Binder variants against a Streptomyces NUDIX domain-containing protein

Target, a NUDIX domain-containing protein from Streptomyces: MQPRHSLISATDDSSHVSISQAPARAPQGTVLNVVGVHLYLEDAQGRVLLGPRHPDSAYAASMHHFLAGHCERESAKSCLVREAYEEAGLVIDPDAAEFAHLVHLMDAPGGTPRMQIVFRARSWSGTPEVREPDKCTGWRFWDPDELPQQVVPYTRAAIDGIRAGRLYTEMGWA

Starting minibinder: SKARTARQMKFVVEIQANRVKEAAEDLANYTGGDGEKRKRLQDRLANVTSKLKIFKKDEAEAIARARQ

Predicted starting complex, target first:
């Protein structure tokens, strides 16, 4: 419902919250989660695409991760399709991407909660390229039974969960 | 695993074009006096527009390859 009396526009900041016109701030007692999208790209041999994070990354430097990005003002699937092209030159039909797993992550004690949504895709166009070398230094398909030694913990948890038929994992909340 | 086609490139170009439209609308609709916020909106528009140029160049190359 649009406020006819400018209820939202009458506030000088984001202190006024409604279901349909929520400001950028969370209601009192709640917190915003960062939404991340992650790509479980599976080839015909059942291998999954991973790449090492850049060694200068502030988080999990040099550890292998999914192709991933943060949602902006967009749906999770639009974000996935955009990030796959931006980071690796891959074109994924959104109808070919299926929800596979959610990792609800607290990224550090007292930190930021994150909804890490993992989509599985088995078809795409293009060959993985390193288009953002300051974030990821290579792309390779890995046998999930022979993953590299260093994998981002929530990435490994998502792979394990997907292979076990689970939909949900929590990490960092204790 | 397949080569990218001109039709597939049109799809990703449309996604990026919508982001440019949104960023342009956000800047056009901002009437506040916060110069730092206006600069962030301008930078956002410039960034997404630059990416659209790249996506369109890739599309043109895919079209050209299809004609060989």
């Amino acid at each position: 419902m649009q406020p006819r009396h400018s209820l939202i526009s009458a506030t000088d900041d984001s202190s006024h919250v409604s279901i349909s016109q929520a400001p950028a701030r969370a209601p009192q007692g709640t917190v915003l989660n960062v939404v991340g999208v992650h790509l479980y790209l599976e080839d015909a041999q059942g291998r999954v695409l991973l790449g090492p994070r850049h060694p200068d990354s502030a988080y999990a430097a040099s550890m292998h991760h999914f192709l991933a990005g943060h949602c902006e003002r967009e749906s999770a699937k639009s974000c996935l399709v955009r990030e796959a092209y931006e980071e690796a030159g891959l074109v994924i039909d959104p109808d070919a991407a299926e929800f596979a797993h959610l990792v609800h992550l607290m990224d550090a004690p007292g930190g930021t909660p994150r909804m890490q949504i993992v989509f599985r895709a088995r078809s795409w166009s293009g060959t993985p390229e390193v288009r953002e070398p300051d974030k990821c230094t290579g792309w390779r398909f890995w046998d999930p039974d022979e993953l590299p030694q260093q994998v981002v913990p929530y990435t490994r948890a998502a792979i394990d969960g997907i292979r076990a038929g689970r939909l949900y994992t929590e990490m960092g909340w204790a | 695993s397949k080569a990218r086609t001109a039709r597939q490139m049109k799809f990703v170009v449309e996604i990026q074009a919508n982001r440019v439209k949104e960023a342009a609308e956000d800047l056009a609709n901002y009437t506040g006096g916060d110069g730092e916020k206006r600069k962030r909106l301008q930078d956002r528009l410039a960034n997404v527009t630059s990416k659209l140029k790249i996506f369109k160049k890739d599309e043109a190359e895919a079209i050209a390859r299809a004609r060989q």

The structures and binding effects described here, however plausible, were predicted and not measured.

The first mutant combined R19P, D26P and D58S. Binder R19 had formed salt bridges with target E72 and E86, D26 with target R73, and D58 with target R131, while also hydrogen-bonding to target Y85. What the mutations produced was far weaker predicted binding. The mutant could not be placed reliably on the target. Two prolines probably disrupted helix 1, although their effect was not separated from that of D58S.

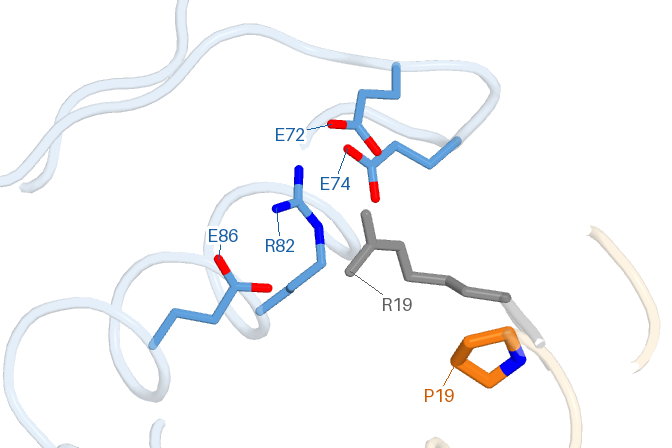
R19P overlaid on the earlier pose near target E72, E74, R82 and E86, with the old side chain gray, the new one orange and target residues blue. The close-ups each come from a single predicted structure, whose polar contacts are dashed; a bond that most other predictions lack is treated as absent in the text.

Q8V replaced a helix 1 glutamine that touched target V91 and hydrogen-bonded to target S125. With this mutation, the predicted result was a large improvement in binding, and the mutant became the parent for further changes. The valine lay against target V91, I92 and D93. The pose shifted, releasing the binder's N-terminus from target W124 and G126 and bringing binder F11 and I15 against target S78. A compact nonpolar side chain apparently suited this loop better.

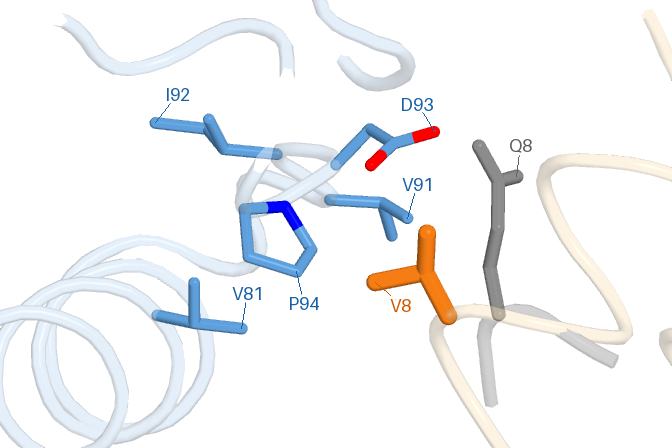
Q8V near target V91, I92 and D93, with the old binder overlaid on the new pose.

D58Q changed a helix 2 aspartate that rested against target Y85 and hydrogen-bonded to it. Introduced into the parent, it produced a large loss in predicted binding. Glutamine kept both interactions, so the contacts did not explain the loss. The negative charge may have mattered, since target R131 had paired with it in the starting pose.

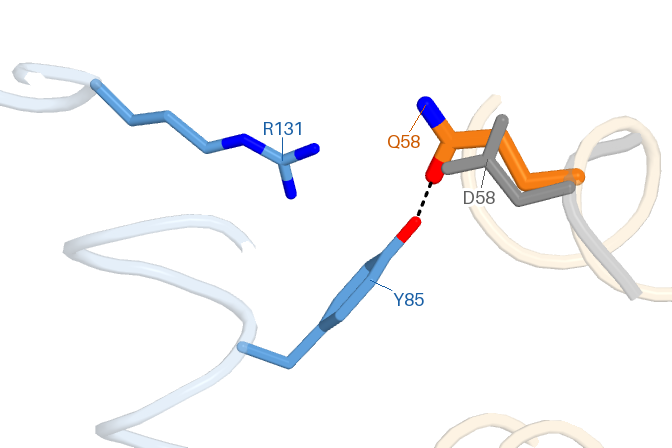
D58Q beside target Y85 and R131.

R19Q removed the helix 1 arginine that bridged target E72 and E86 while lying against the like-charged target R82. Built from the parent, this mutant was predicted to be the weaker binder. Glutamine made only a hydrogen bond to target E74, probably a poor exchange for charge pairing with the glutamates.

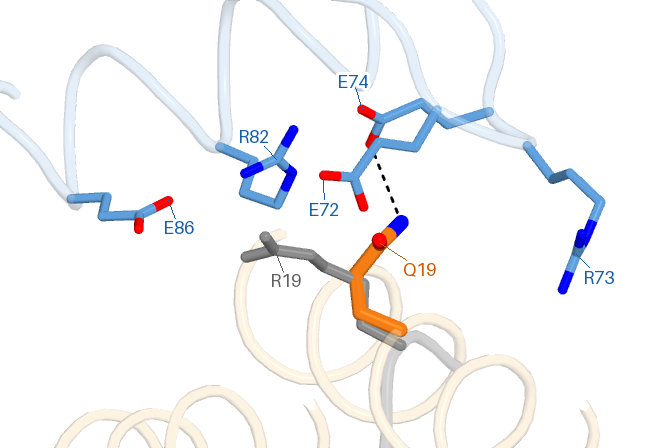
R19Q among target E72, E74, R82 and E86.

E22N altered a helix 1 glutamate that leaned on target R73 in a salt bridge. The mutation was favorable for predicted binding and was carried forward. Asparagine stayed against R73 without the salt bridge, and the contacts offered no clear reason for the gain.

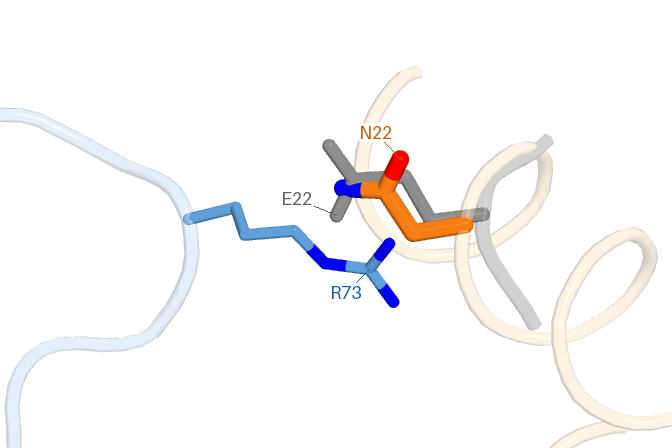
E22N beside target R73.

F11I replaced a helix 1 phenylalanine that touched target S78, V81 and P94. In this mutant, modelled recognition of the target was essentially intact, and the parent was retained. Isoleucine reached only P94, suggesting that the ring's other contacts added little.

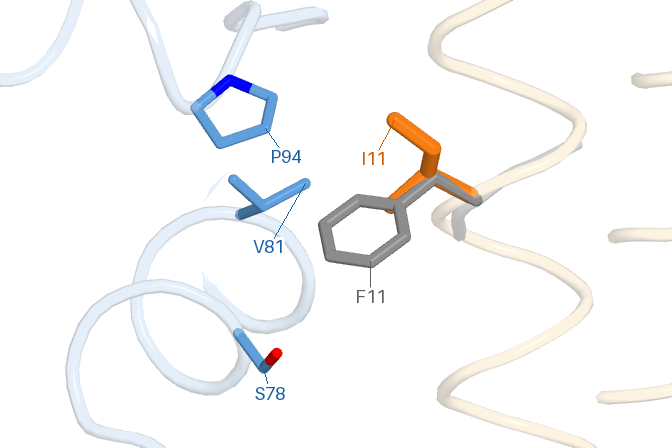
F11I with target S78, V81 and P94.

R4Y exchanged an arginine, early in helix 1, that formed a salt bridge with target D93. The exchange produced weaker predicted binding. Tyrosine touched target V91, D93 and S125 and hydrogen-bonded to the D93 backbone, so broader contact brought no benefit. The rigid ring may have been awkward to accommodate against these loops.

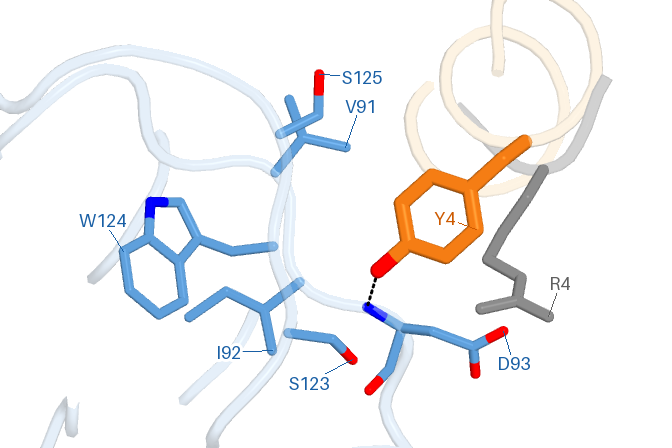
R4Y near target V91, D93 and S125.

I15M, D26N and K51R were made together. In helix 1, I15 touched target S78 and R82, and D26 paired with target R73; in helix 2, K51 paired with target E86 and E132. Were the binder to take on all three, the expected result would be a loss of binding, so the parent stayed. Methionine added contact with target V81, arginine preserved the lysine's salt bridges, and binder N22 gained a hydrogen bond to R73, but N26 had no stable partner. Losing the D26 salt bridge was a plausible cause, though it was not isolated.

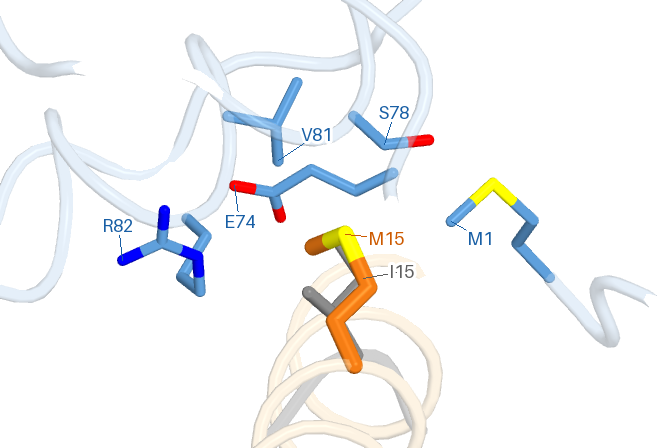
I15M near target S78, V81 and R82.

N22Y put an aromatic ring where the binder's asparagine met target R73. Introduced into the parent, it produced almost no net change in computed binding and was not kept. Tyrosine also lay against R73, suggesting that this position accepted uncharged side chains of quite different sizes.

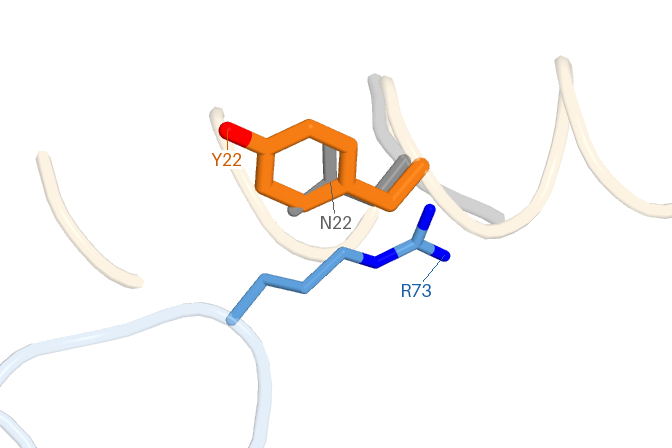
N22Y beside target R73.

The next mutant carried T5V, V12I and R44K. In helix 1, T5 touched target V91 and hydrogen-bonded to target S125, while V12 sat against target Y85; in helix 2, R44 paired with target E72. The mutant was predicted to bind more strongly than the parent and replaced it. V5 only grazed its neighbors on the target, K44 kept the salt bridge, and I12 reached target V81 as well as Y85. Fuller hydrophobic packing at position 12 could account for the gain, but none of the three was tested alone.

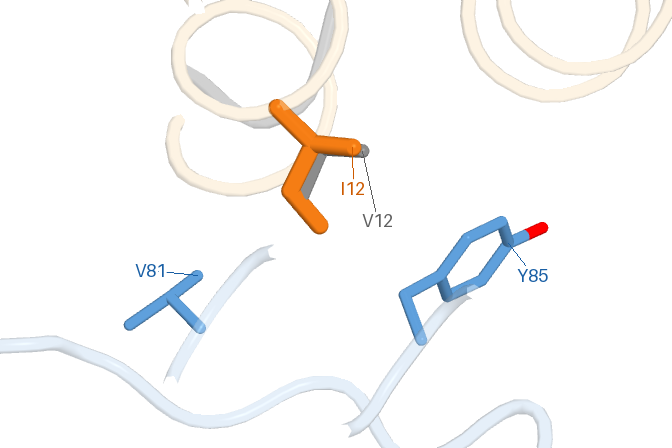
V12I with target V81 and Y85.

I12S, R19T and K44R changed the isoleucine lying against target V81 and Y85, the arginine bridging target E72 and E86, and the lysine paired with E72. The combination was strongly unfavorable for predicted binding. R44 maintained its salt bridge, but S12 and T19 made only glancing contact. Lost hydrophobic packing and lost charge pairing probably both contributed, the latter in keeping with R19Q.

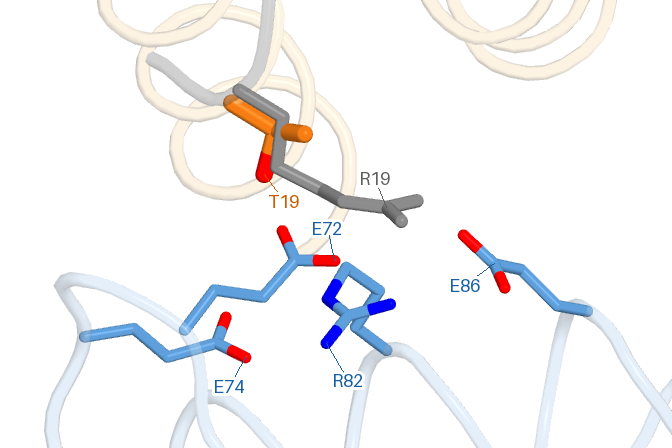
R19T among target E72, E74, R82 and E86.

F11Y added a hydroxyl to the binder ring that met target S78, V81 and P94. Predicted recognition of the target was about the same, and the parent kept phenylalanine. Tyrosine preserved those contacts and added a hydrogen bond to S78, which perhaps did no more than replace one to water.

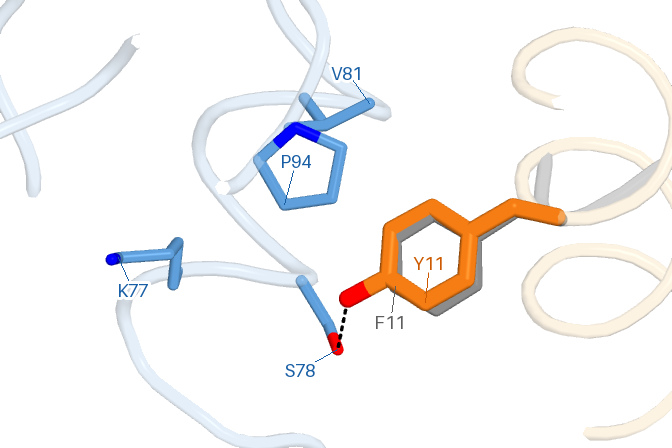
F11Y with target K77, S78, V81 and P94.

I15A shortened the helix 1 side chain resting on target S78 and R82. What it produced was essentially unaltered binding in the prediction, and it was not adopted. Alanine still touched R82. Elsewhere, binder N18 gained a hydrogen bond to the backbone of target R73, and binder R4 lost its packing against target D93. Bulk at position 15 appeared dispensable.

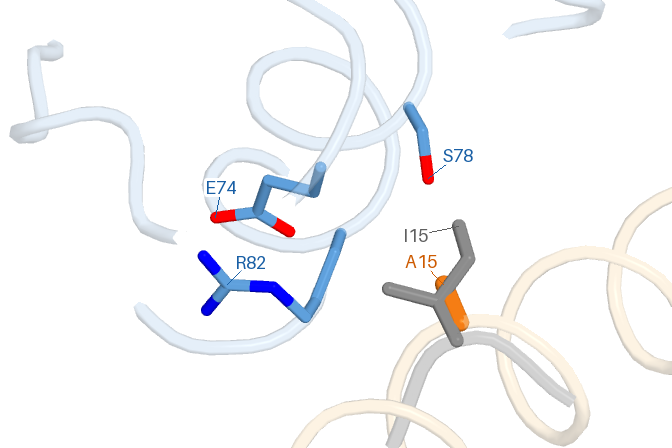
I15A near target E74, S78 and R82.

R4T replaced the arginine that lay against target D93 and paired with its charge. With threonine there, the expected result was little change in binding, and the parent stood. Threonine touched D93 without a salt bridge. This suggested that the loss with R4Y, in an earlier parent, owed more to the tyrosine than to the missing charge.

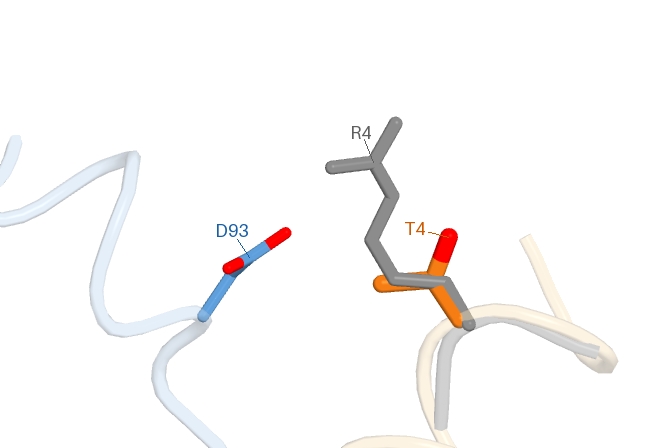
R4T beside target D93.

F11I was tried again, now in the parent carrying T5V, V12I and R44K, where the phenylalanine still met target S78, V81 and P94. It produced no appreciable change in predicted binding and was not retained. Isoleucine again touched only P94. Other contacts rearranged, including a new salt bridge from binder E25 to target R73, without evident net benefit.

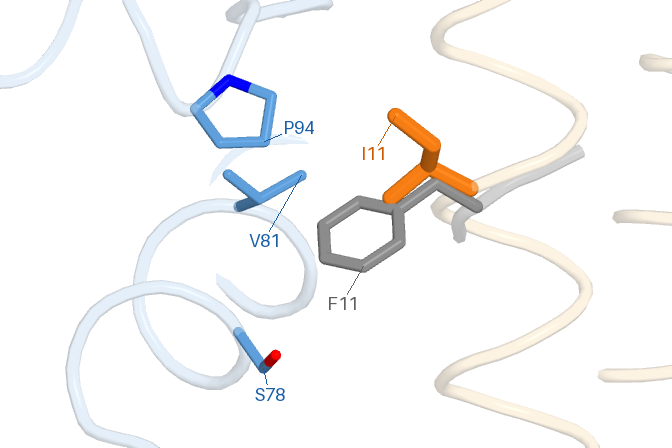
F11I near target S78, V81 and P94.

F11M substituted a flexible chain for the same ring against target S78, V81 and P94. The mutant was predicted to be neither clearly stronger nor weaker than the parent, which remained in place. Methionine touched only P94, the contact shared by every residue tried here and possibly all that the position needed.

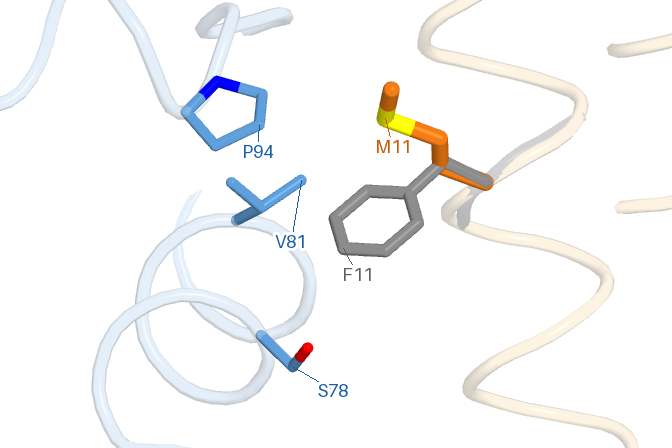
F11M with target S78, V81 and P94.

The best-ranked design carried T5V, Q8V, V12I, E22N and R44K. It was predicted to bind far better than the start, through a confidently modelled interface.

Its sequence: SKARVARVMKFIVEIQANRVKNAAEDLANYTGGDGEKRKRLQDKLANVTSKLKIFKKDEAEAIARARQ

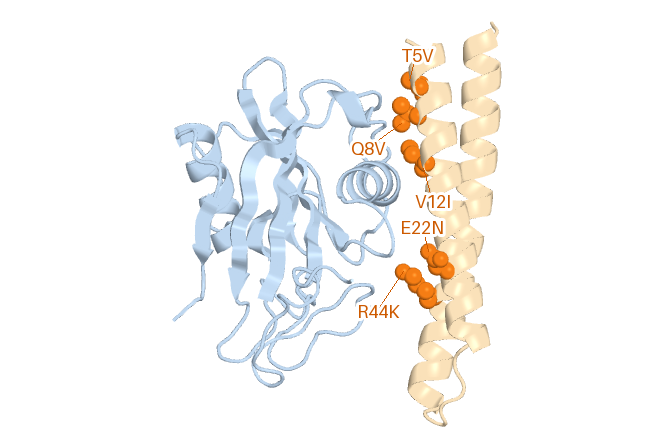
The whole final complex, with the target pale blue, the binder pale orange and side chains that differ from the start as orange spheres.

The predictions favored a nonpolar face on helix 1. Valine at binder position 8, against target V91, I92 and D93, gave the largest gain. Isoleucine at 12, spanning target V81 and Y85, was favored as part of a combination. Binder M9 and F55 also lay against Y85 but were never varied.

Around that face, the predictions favored arginine at binder position 19, facing target E72 and E86, and aspartate at 58, beside target Y85. Near target R73 they preferred an uncharged residue at 22 to glutamate. The best design also paired binder D26 with target R73, K44 with target E72, and K51 with target E86 and E132, although these positions were changed only in combinations.

There was latitude at binder position 11, which accepted several sizable hydrophobic or aromatic residues, at 15, which accepted alanine, and at 4, which accepted threonine. The predictions argued against tyrosine at 4, against removing the charge at 19 or 58 and, on the evidence of combined mutations only, against serine at 12 or prolines within helix 1.